The starting design is a nanobody modelled against an ABM domain-containing protein from Pseudomonadota, where it sits across a helical face and the neighbouring strand and loop. Every structure and effect here is predicted, with no binding measurements involved.

Target: MTAMNVVHMRVKPGKEDDYVRLHQEMDIRSMPGGRNFWLIRSGERSFVVVGEWDSLEAMANARPAMVANLDKLRPLLEDLGGGRGLTEPWSGEVSLHVKP

Starting nanobody: QVQLQESGGGLVQAGGSLRLSCATSTHSLSRFDMAWFRQAPGKEREFVAVLPAVGSSADYANSVKNRFTISRDNAKNTVYLQMNSLKPEDTAVYYCAALRFMDLDIKNLDKYNWGQGTQVTVSS

Co-folded model of the target and the binder:
Amino acid sequence: MTAMNVVHMRVKPGKEDDYVRLHQEMDIRSMPGGRNFWLIRSGERSFVVVGEWDSLEAMANARPAMVANLDKLRPLLEDLGGGRGLTEPWSGEVSLHVKP
Amino acid sequence: QVQLQESGGGLVQAGGSLRLSCATSTHSLSRFDMAWFRQAPGKEREFVAVLPAVGSSADYANSVKNRFTISRDNAKNTVYLQMNSLKPEDTAVYYCAALRFMDLDIKNLDKYNWGQGTQVTVSS
């Protein structure tokens, strides 16, 4: 069952290009069961990472690599406030996929 | 808000065993990475064990490896900590903790949902 994770982050002022560059340098193709990955720019300093996976298990197995990647990004991120820390995540199995 | 309730603490002699339980009526625990932490008087809260929601086997602090076992029963919506060969240095308040599946900010203790804690006292 296809799974997805979605992670919202806010970037410190002036670090937006460095943030995108670090994502370009990440070797996301080495994560078994990863399908597609997108970086959405949802505002001047607001970004959303979207990952598509073969399964929840494939996504969970990639967790150590994704934590390591977040550690590389941490100097560029600002706290989201309200106890959210540096990231606001959602994840789960795809319940509905409508194809054209 | 996940409302975690620990139970099973108490007084036990060194070398003895206890089983702690952690349950909730508010949420399904199958979607959380479940952990136990402990805090001795005058010390910081320290990691004891974690059981991922999906995939990998449990992980343990070196000080409790081979003595403690974390497990879950999804049908009872309950997580357990079996503590064997207890030592006086295991004396602490034990906390059940839940982290949403795939929350990567694992070092931020404010991201966890915490129980109220249960006292374990190991006498020599």

CDR3 supplies most of the interface. Its Phe101, Met102 and Leu104 cover the target's helical surface from Leu56 to Val67, Asp105 pairs with target Arg74, and Lys111 reaches the loop. From the other CDRs, Arg31 hydrogen-bonds to the backbone of target Ser91, Asp33 pairs with target Arg63, and Val54 rests on target Leu56, Glu57 and Ala60. Each variant is built on, and compared with, the best so far: the working design.

First comes Phe101Tyr/Asp103Leu. Phe101 lies against target Leu56, Met59 and Ala60, while Asp103 touches target Pro89 and hydrogen-bonds through its backbone to Arg63. Predicted binding after this pair is sharply reduced. No reliable binding arrangement emerges, and the two effects can't be separated.

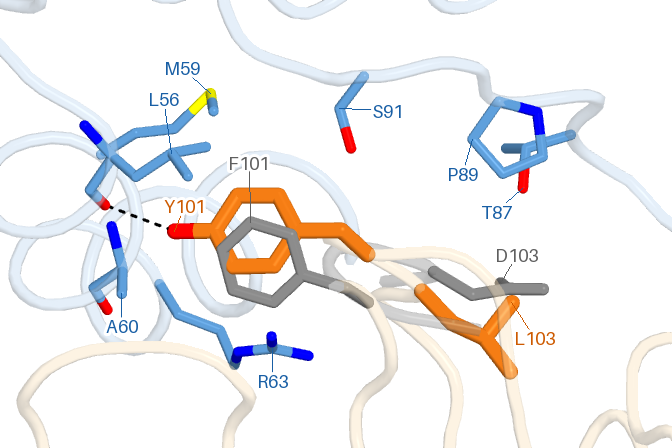
Phe101Tyr/Asp103Leu near target Leu56, Met59 and Pro89, with old side chains gray, new ones orange and target residues blue. Only one of the repeated predictions is pictured each time, with dashes for its possible hydrogen bonds; some don't hold up in repeat predictions, and the text doesn't count them.

Leu104Asn puts a polar amide where leucine contacts target Met66 and Val67. Honestly, the mutant looks like a wash in the prediction. Asparagine keeps both contacts and hydrogen-bonds to target Arg63, which may offset its lower hydrophobicity. Leucine stays.

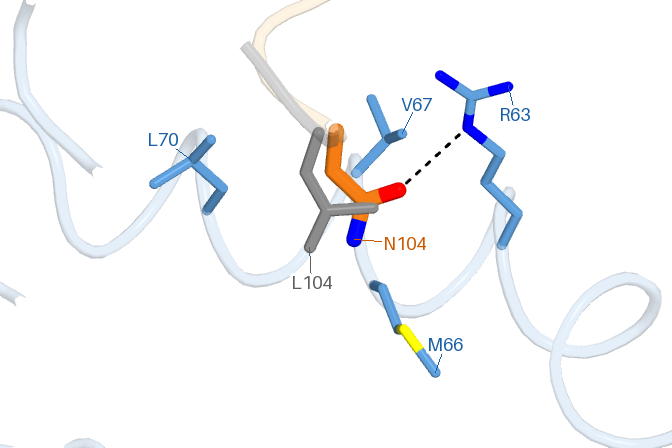
Leu104Asn beside target Arg63, Met66 and Val67.

Ile106Val trims a side chain that only grazes target Arg63 and Val67. The computed effect is a probable wash, so it isn't kept. Valine settles against Val67 and binder Lys107 gains a salt bridge to target Asp71, but binder Asp103 loses its bond to Arg63, perhaps an even trade.

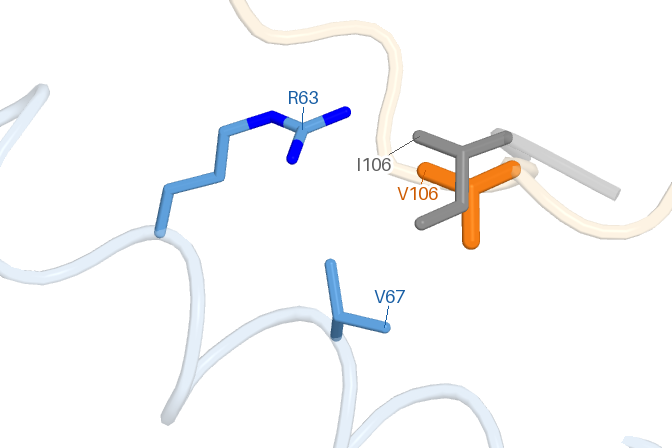
Ile106Val beside target Arg63 and Val67.

Asp103Gln lengthens and neutralizes the residue resting on target Pro89. Predicted binding afterwards is reduced. The nanobody can't be placed with confidence, so contacts offer no explanation.

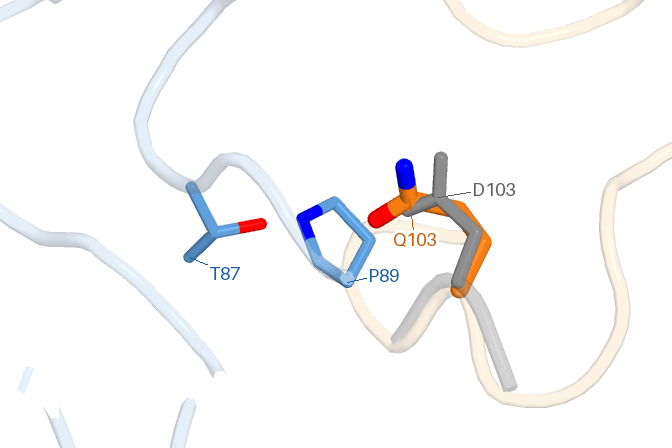
Asp103Gln near target Thr87 and Pro89.

Phe101Tyr/Lys111Ile adds a hydroxyl to the helix-facing ring and replaces the lysine that bonds to the backbone of target Arg84 and Thr87. This mutant looks like a big step backward in the model, with no dependable placement. Isoleucine's side chain can't make those bonds, though tyrosine, shared with the first variant, could also be responsible.

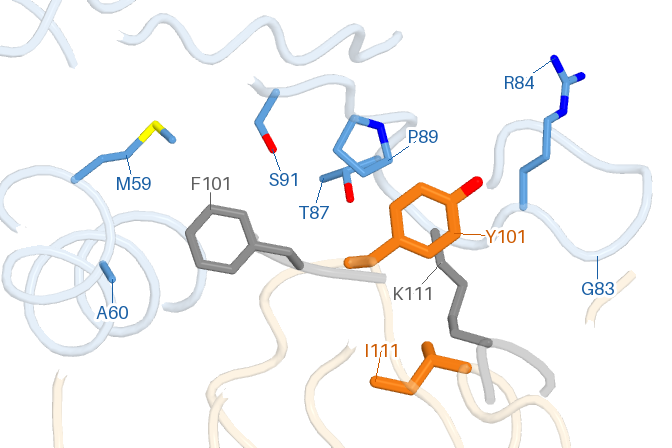
Phe101Tyr/Lys111Ile overlaid on the working design's pose, near target Met59, Ala60, Arg84 and Thr87.

Gly55Tyr/Met102Asp changes a glycine with no stable contact and a methionine touching target Met59, Arg63, Met66 and Ser91. The prediction is a probable wash, and neither is kept. Tyr55 skims the surface, while Asp102 hydrogen-bonds to Ser91 and binder Phe101's backbone bond moves from Ser91 to Arg63. New polar contacts may compensate for the lost packing.

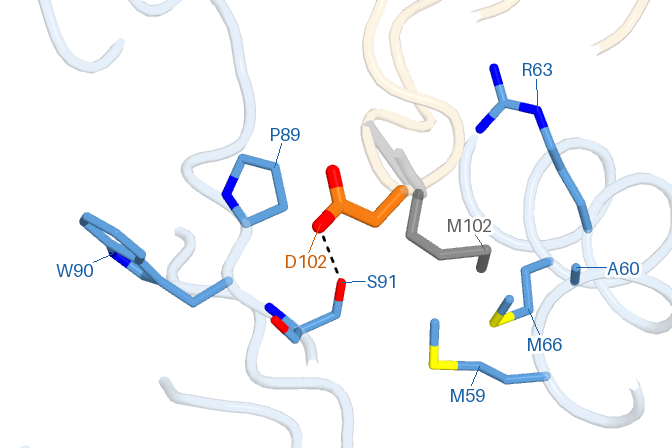
Met102Asp among target Met59, Arg63, Met66 and Ser91.

Pro52Leu/Ile106Met replaces a CDR2 proline without a steady partner and the isoleucine grazing target Arg63 and Val67. Predicted binding after this pair is improved, and it becomes the working design. Leu52 now leans on Arg63, which Met106 only brushes. Binder Met102 loses contact with target Ser91, and Asp103 its backbone bond. The leucine's packing is a plausible cause, but neither mutation is tested alone.

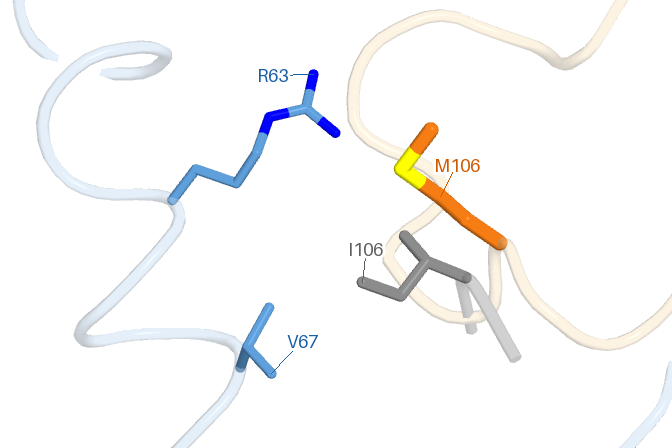
Ile106Met beside target Arg63 and Val67.

Asp103Ser/Leu104Phe shrinks the residue on target Pro89 and enlarges the one on target Met66 and Val67. Honestly, the modelled mutant looks like a major step backward. No convincing complex forms; the ring may be too bulky, the aspartate may be missed, or both.

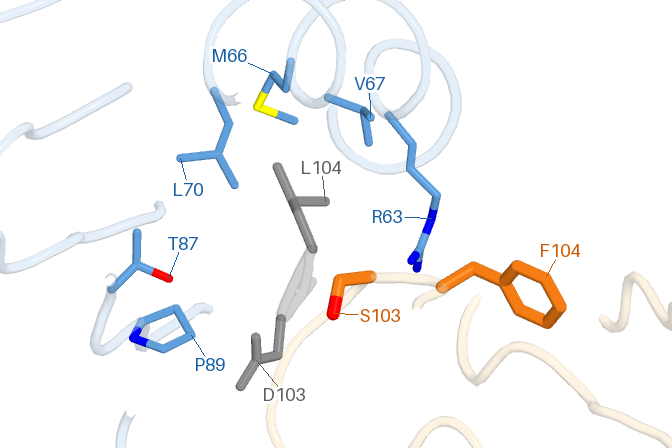
Asp103Ser/Leu104Phe overlaid on the working design's pose, near target Met66, Val67 and Pro89.

Leu104Gln changes only the leucine against target Met66 and Val67. The predicted effect is a severe impairment, with no trustworthy pose. Since asparagine is tolerated in the starting design, polarity alone seems an unlikely reason, and glutamine's extra length may matter.

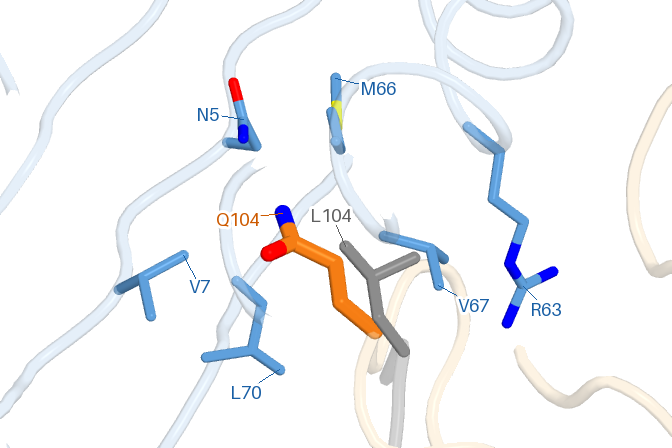
Leu104Gln near target Met66, Val67 and Leu70.

Ser30Arg adds a positive charge at a CDR1 position with no lasting target contact. Predicted binding is essentially unchanged, so serine stays. The arginine finds no partner either, although binder Leu104 picks up contact with target Arg63.

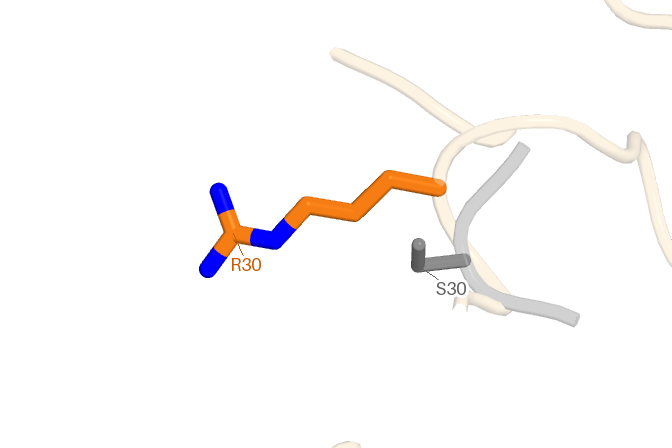
Ser30Arg, with no target residue close enough to draw.

Leu104Trp puts the largest side chain in place of the leucine on target Met66 and Val67. The mutant looks like a large step backward in the prediction. Its placement is uncertain, but an indole plausibly needs more room than this spot offers.

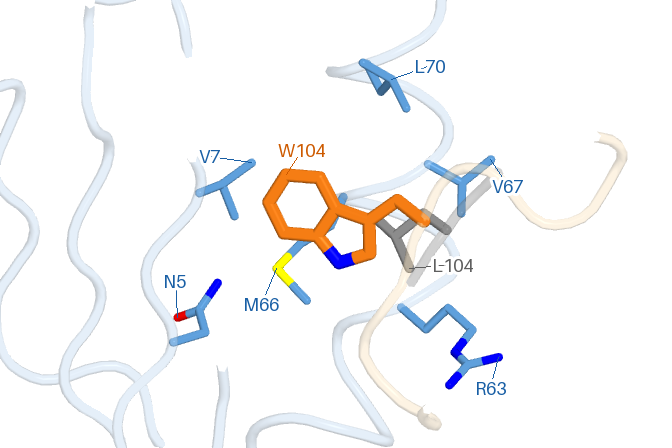
Leu104Trp near target Met66, Val67 and Leu70.

Arg100His/Met106Ile restores isoleucine where methionine brushes target Arg63, and removes an arginine that pairs with target Glu88 and bonds to Pro89's backbone. The computed result is a heavy impairment. His100 hardly reaches the target, Ile106 contacts target Val67, and binder Phe101's backbone bond switches from target Ser91 to Arg63. Losing arginine's hold on the strand may contribute, though the reversion could too.

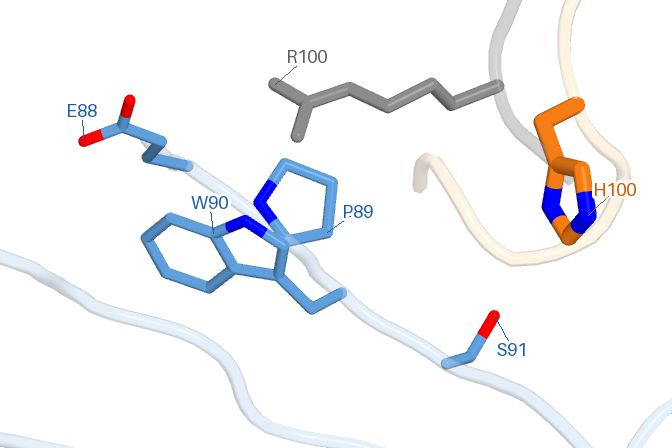
Arg100His near target Glu88, Pro89 and Ser91.

Ser30Arg/Arg31Leu changes two CDR1 residues, neither in steady contact with the target in the current working design. Predicted binding is improved, and both carry forward. Arg30 forms a salt bridge with target Glu57, and Leu31 nestles against target Leu56. Ser30Arg alone is neutral, so the leucine probably helps directly or lets the arginine reach its partner.

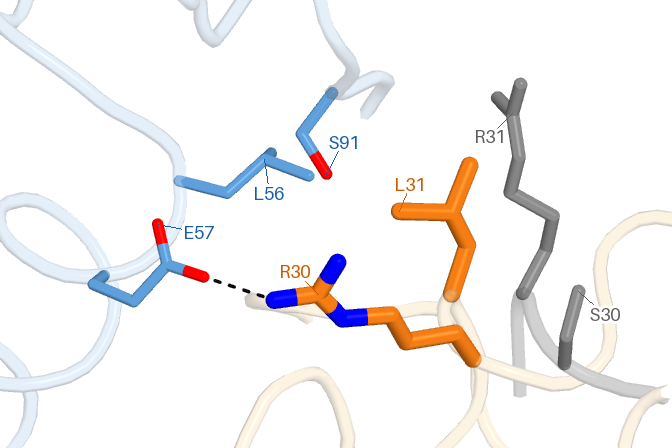
Ser30Arg/Arg31Leu beside target Leu56, Glu57 and Ser91.

Leu104Lys/Lys111Ser alters the leucine on target Met66 and Val67 and the lysine holding target Arg84 and Thr87. Honestly, this looks like a long step backward in the model, which finds no reliable pose. Charging a hydrophobic contact and shortening the reach to the loop could each be costly.

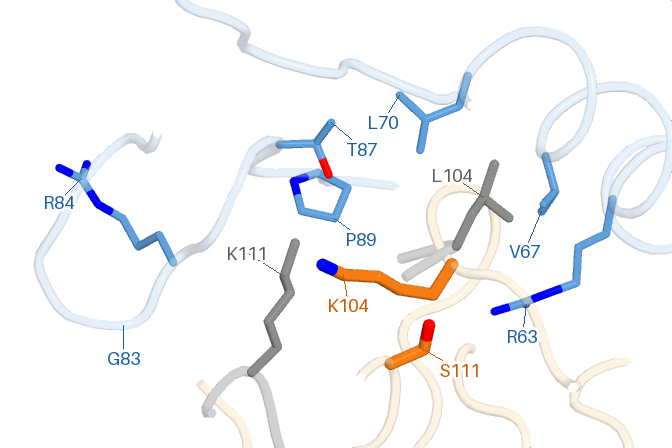
Leu104Lys/Lys111Ser near target Val67, Leu70, Arg84 and Thr87.

Asp105Phe/Asp110Gly removes two acids, the first paired with target Arg74 and the second just skimming target Gly83. The prediction is a probable impairment. Phe105 contacts target Leu70, Arg74, Leu86 and Thr87, but that packing may not repay the lost salt bridge, or glycine may loosen CDR3.

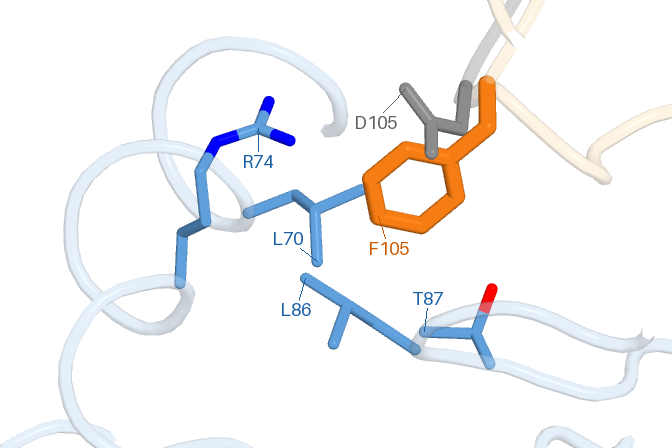
Asp105Phe among target Leu70, Arg74, Leu86 and Thr87.

Arg30Asn/Leu31Gly replaces the residues contacting target Glu57 and Leu56. Expected binding afterwards is reduced. Neither new residue holds a contact, and binder Phe101 comes off target Met59, which supports the idea that this CDR1 patch contributes.

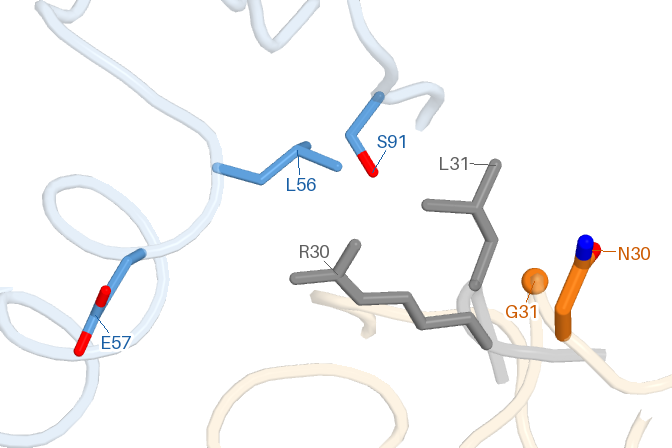
Arg30Asn/Leu31Gly beside target Leu56, Glu57 and Ser91.

Arg100Glu reverses the charge of a residue now resting on target Pro89 and bonding to its backbone. The modelled mutant looks like a step backward. Glu100 bonds to target Ser91 instead, and binder Phe101's backbone bond again shifts to target Arg63. Likely costs are the lost Pro89 bond and repulsion from target Glu88.

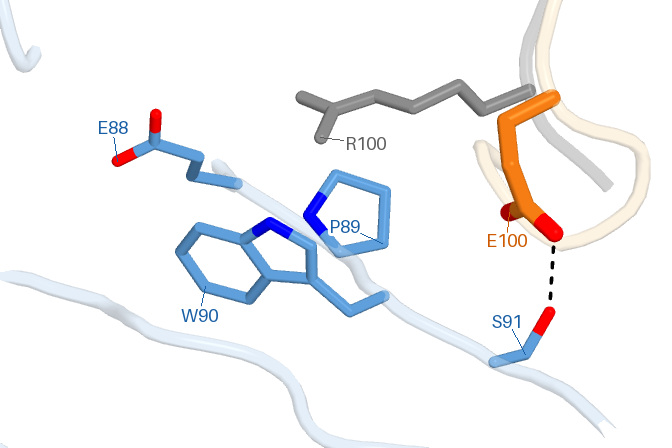
Arg100Glu near target Glu88, Pro89 and Ser91.

Asp105Glu lengthens the acid paired with target Arg74 by one methylene. The computed effect is a probable improvement, and it joins the working design. Glu105 leaves Arg74 to lie against target Gly85 and Leu86, bonding to the backbone of Leu86 and Thr87 and to Thr87's side chain. The extra reach apparently lets the carboxylate use the loop's hydrogen-bond donors.

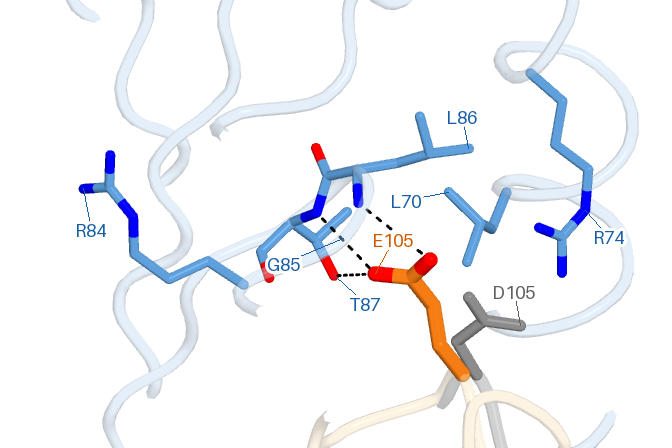
Asp105Glu near target Arg74, Gly85, Leu86 and Thr87.

Asp103Gly removes the side chain lying on target Pro89. Predicted binding after this mutation is greatly reduced. Gly103 scarcely meets Pro89, and binder Phe101 loses contact with target Leu56, suggesting that aspartate helps hold CDR3 in shape.

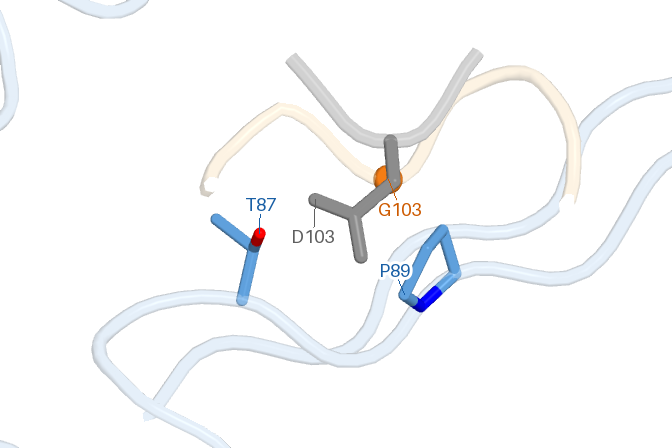
Asp103Gly near target Thr87 and Pro89.

The best design overall carries Ser30Arg/Arg31Leu/Pro52Leu/Asp105Glu/Ile106Met. It is predicted to bind far better than the start, with a confidently modelled interface.

Final nanobody: QVQLQESGGGLVQAGGSLRLSCATSTHSLRLFDMAWFRQAPGKEREFVAVLLAVGSSADYANSVKNRFTISRDNAKNTVYLQMNSLKPEDTAVYYCAALRFMDLEMKNLDKYNWGQGTQVTVSS

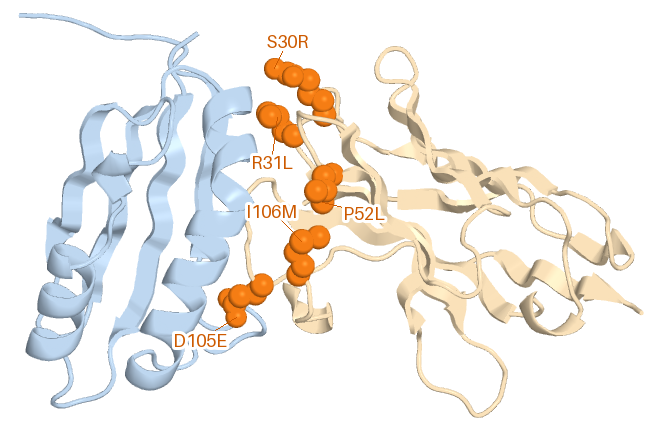
The final complex, with the target pale blue, the nanobody pale orange and side chains that differ from the start as orange spheres.

For this target, the predictions favor hydrophobic coverage of the helical face by binder Val54, Phe101, Met102 and Leu104, though position 102 tolerates aspartate alongside Gly55Tyr. Around that patch, they favor Arg30 and Leu31 together, facing target Glu57 and Leu56, and the Leu52/Met106 pair near target Arg63, which also keeps its salt bridge to binder Asp33.

Along the target's strand and loop, they favor long charged side chains that reach the backbone: binder Arg100 to Pro89, Glu105 to Leu86 and Thr87, and Lys111 to Arg84 and Thr87. They also favor keeping aspartate at binder position 103 and a leucine-sized residue at 104, and avoiding longer or aromatic side chains at 104 or an acid at 100. Tyrosine at 101 and replacements for Lys111 look risky too, although that evidence comes only from paired mutations.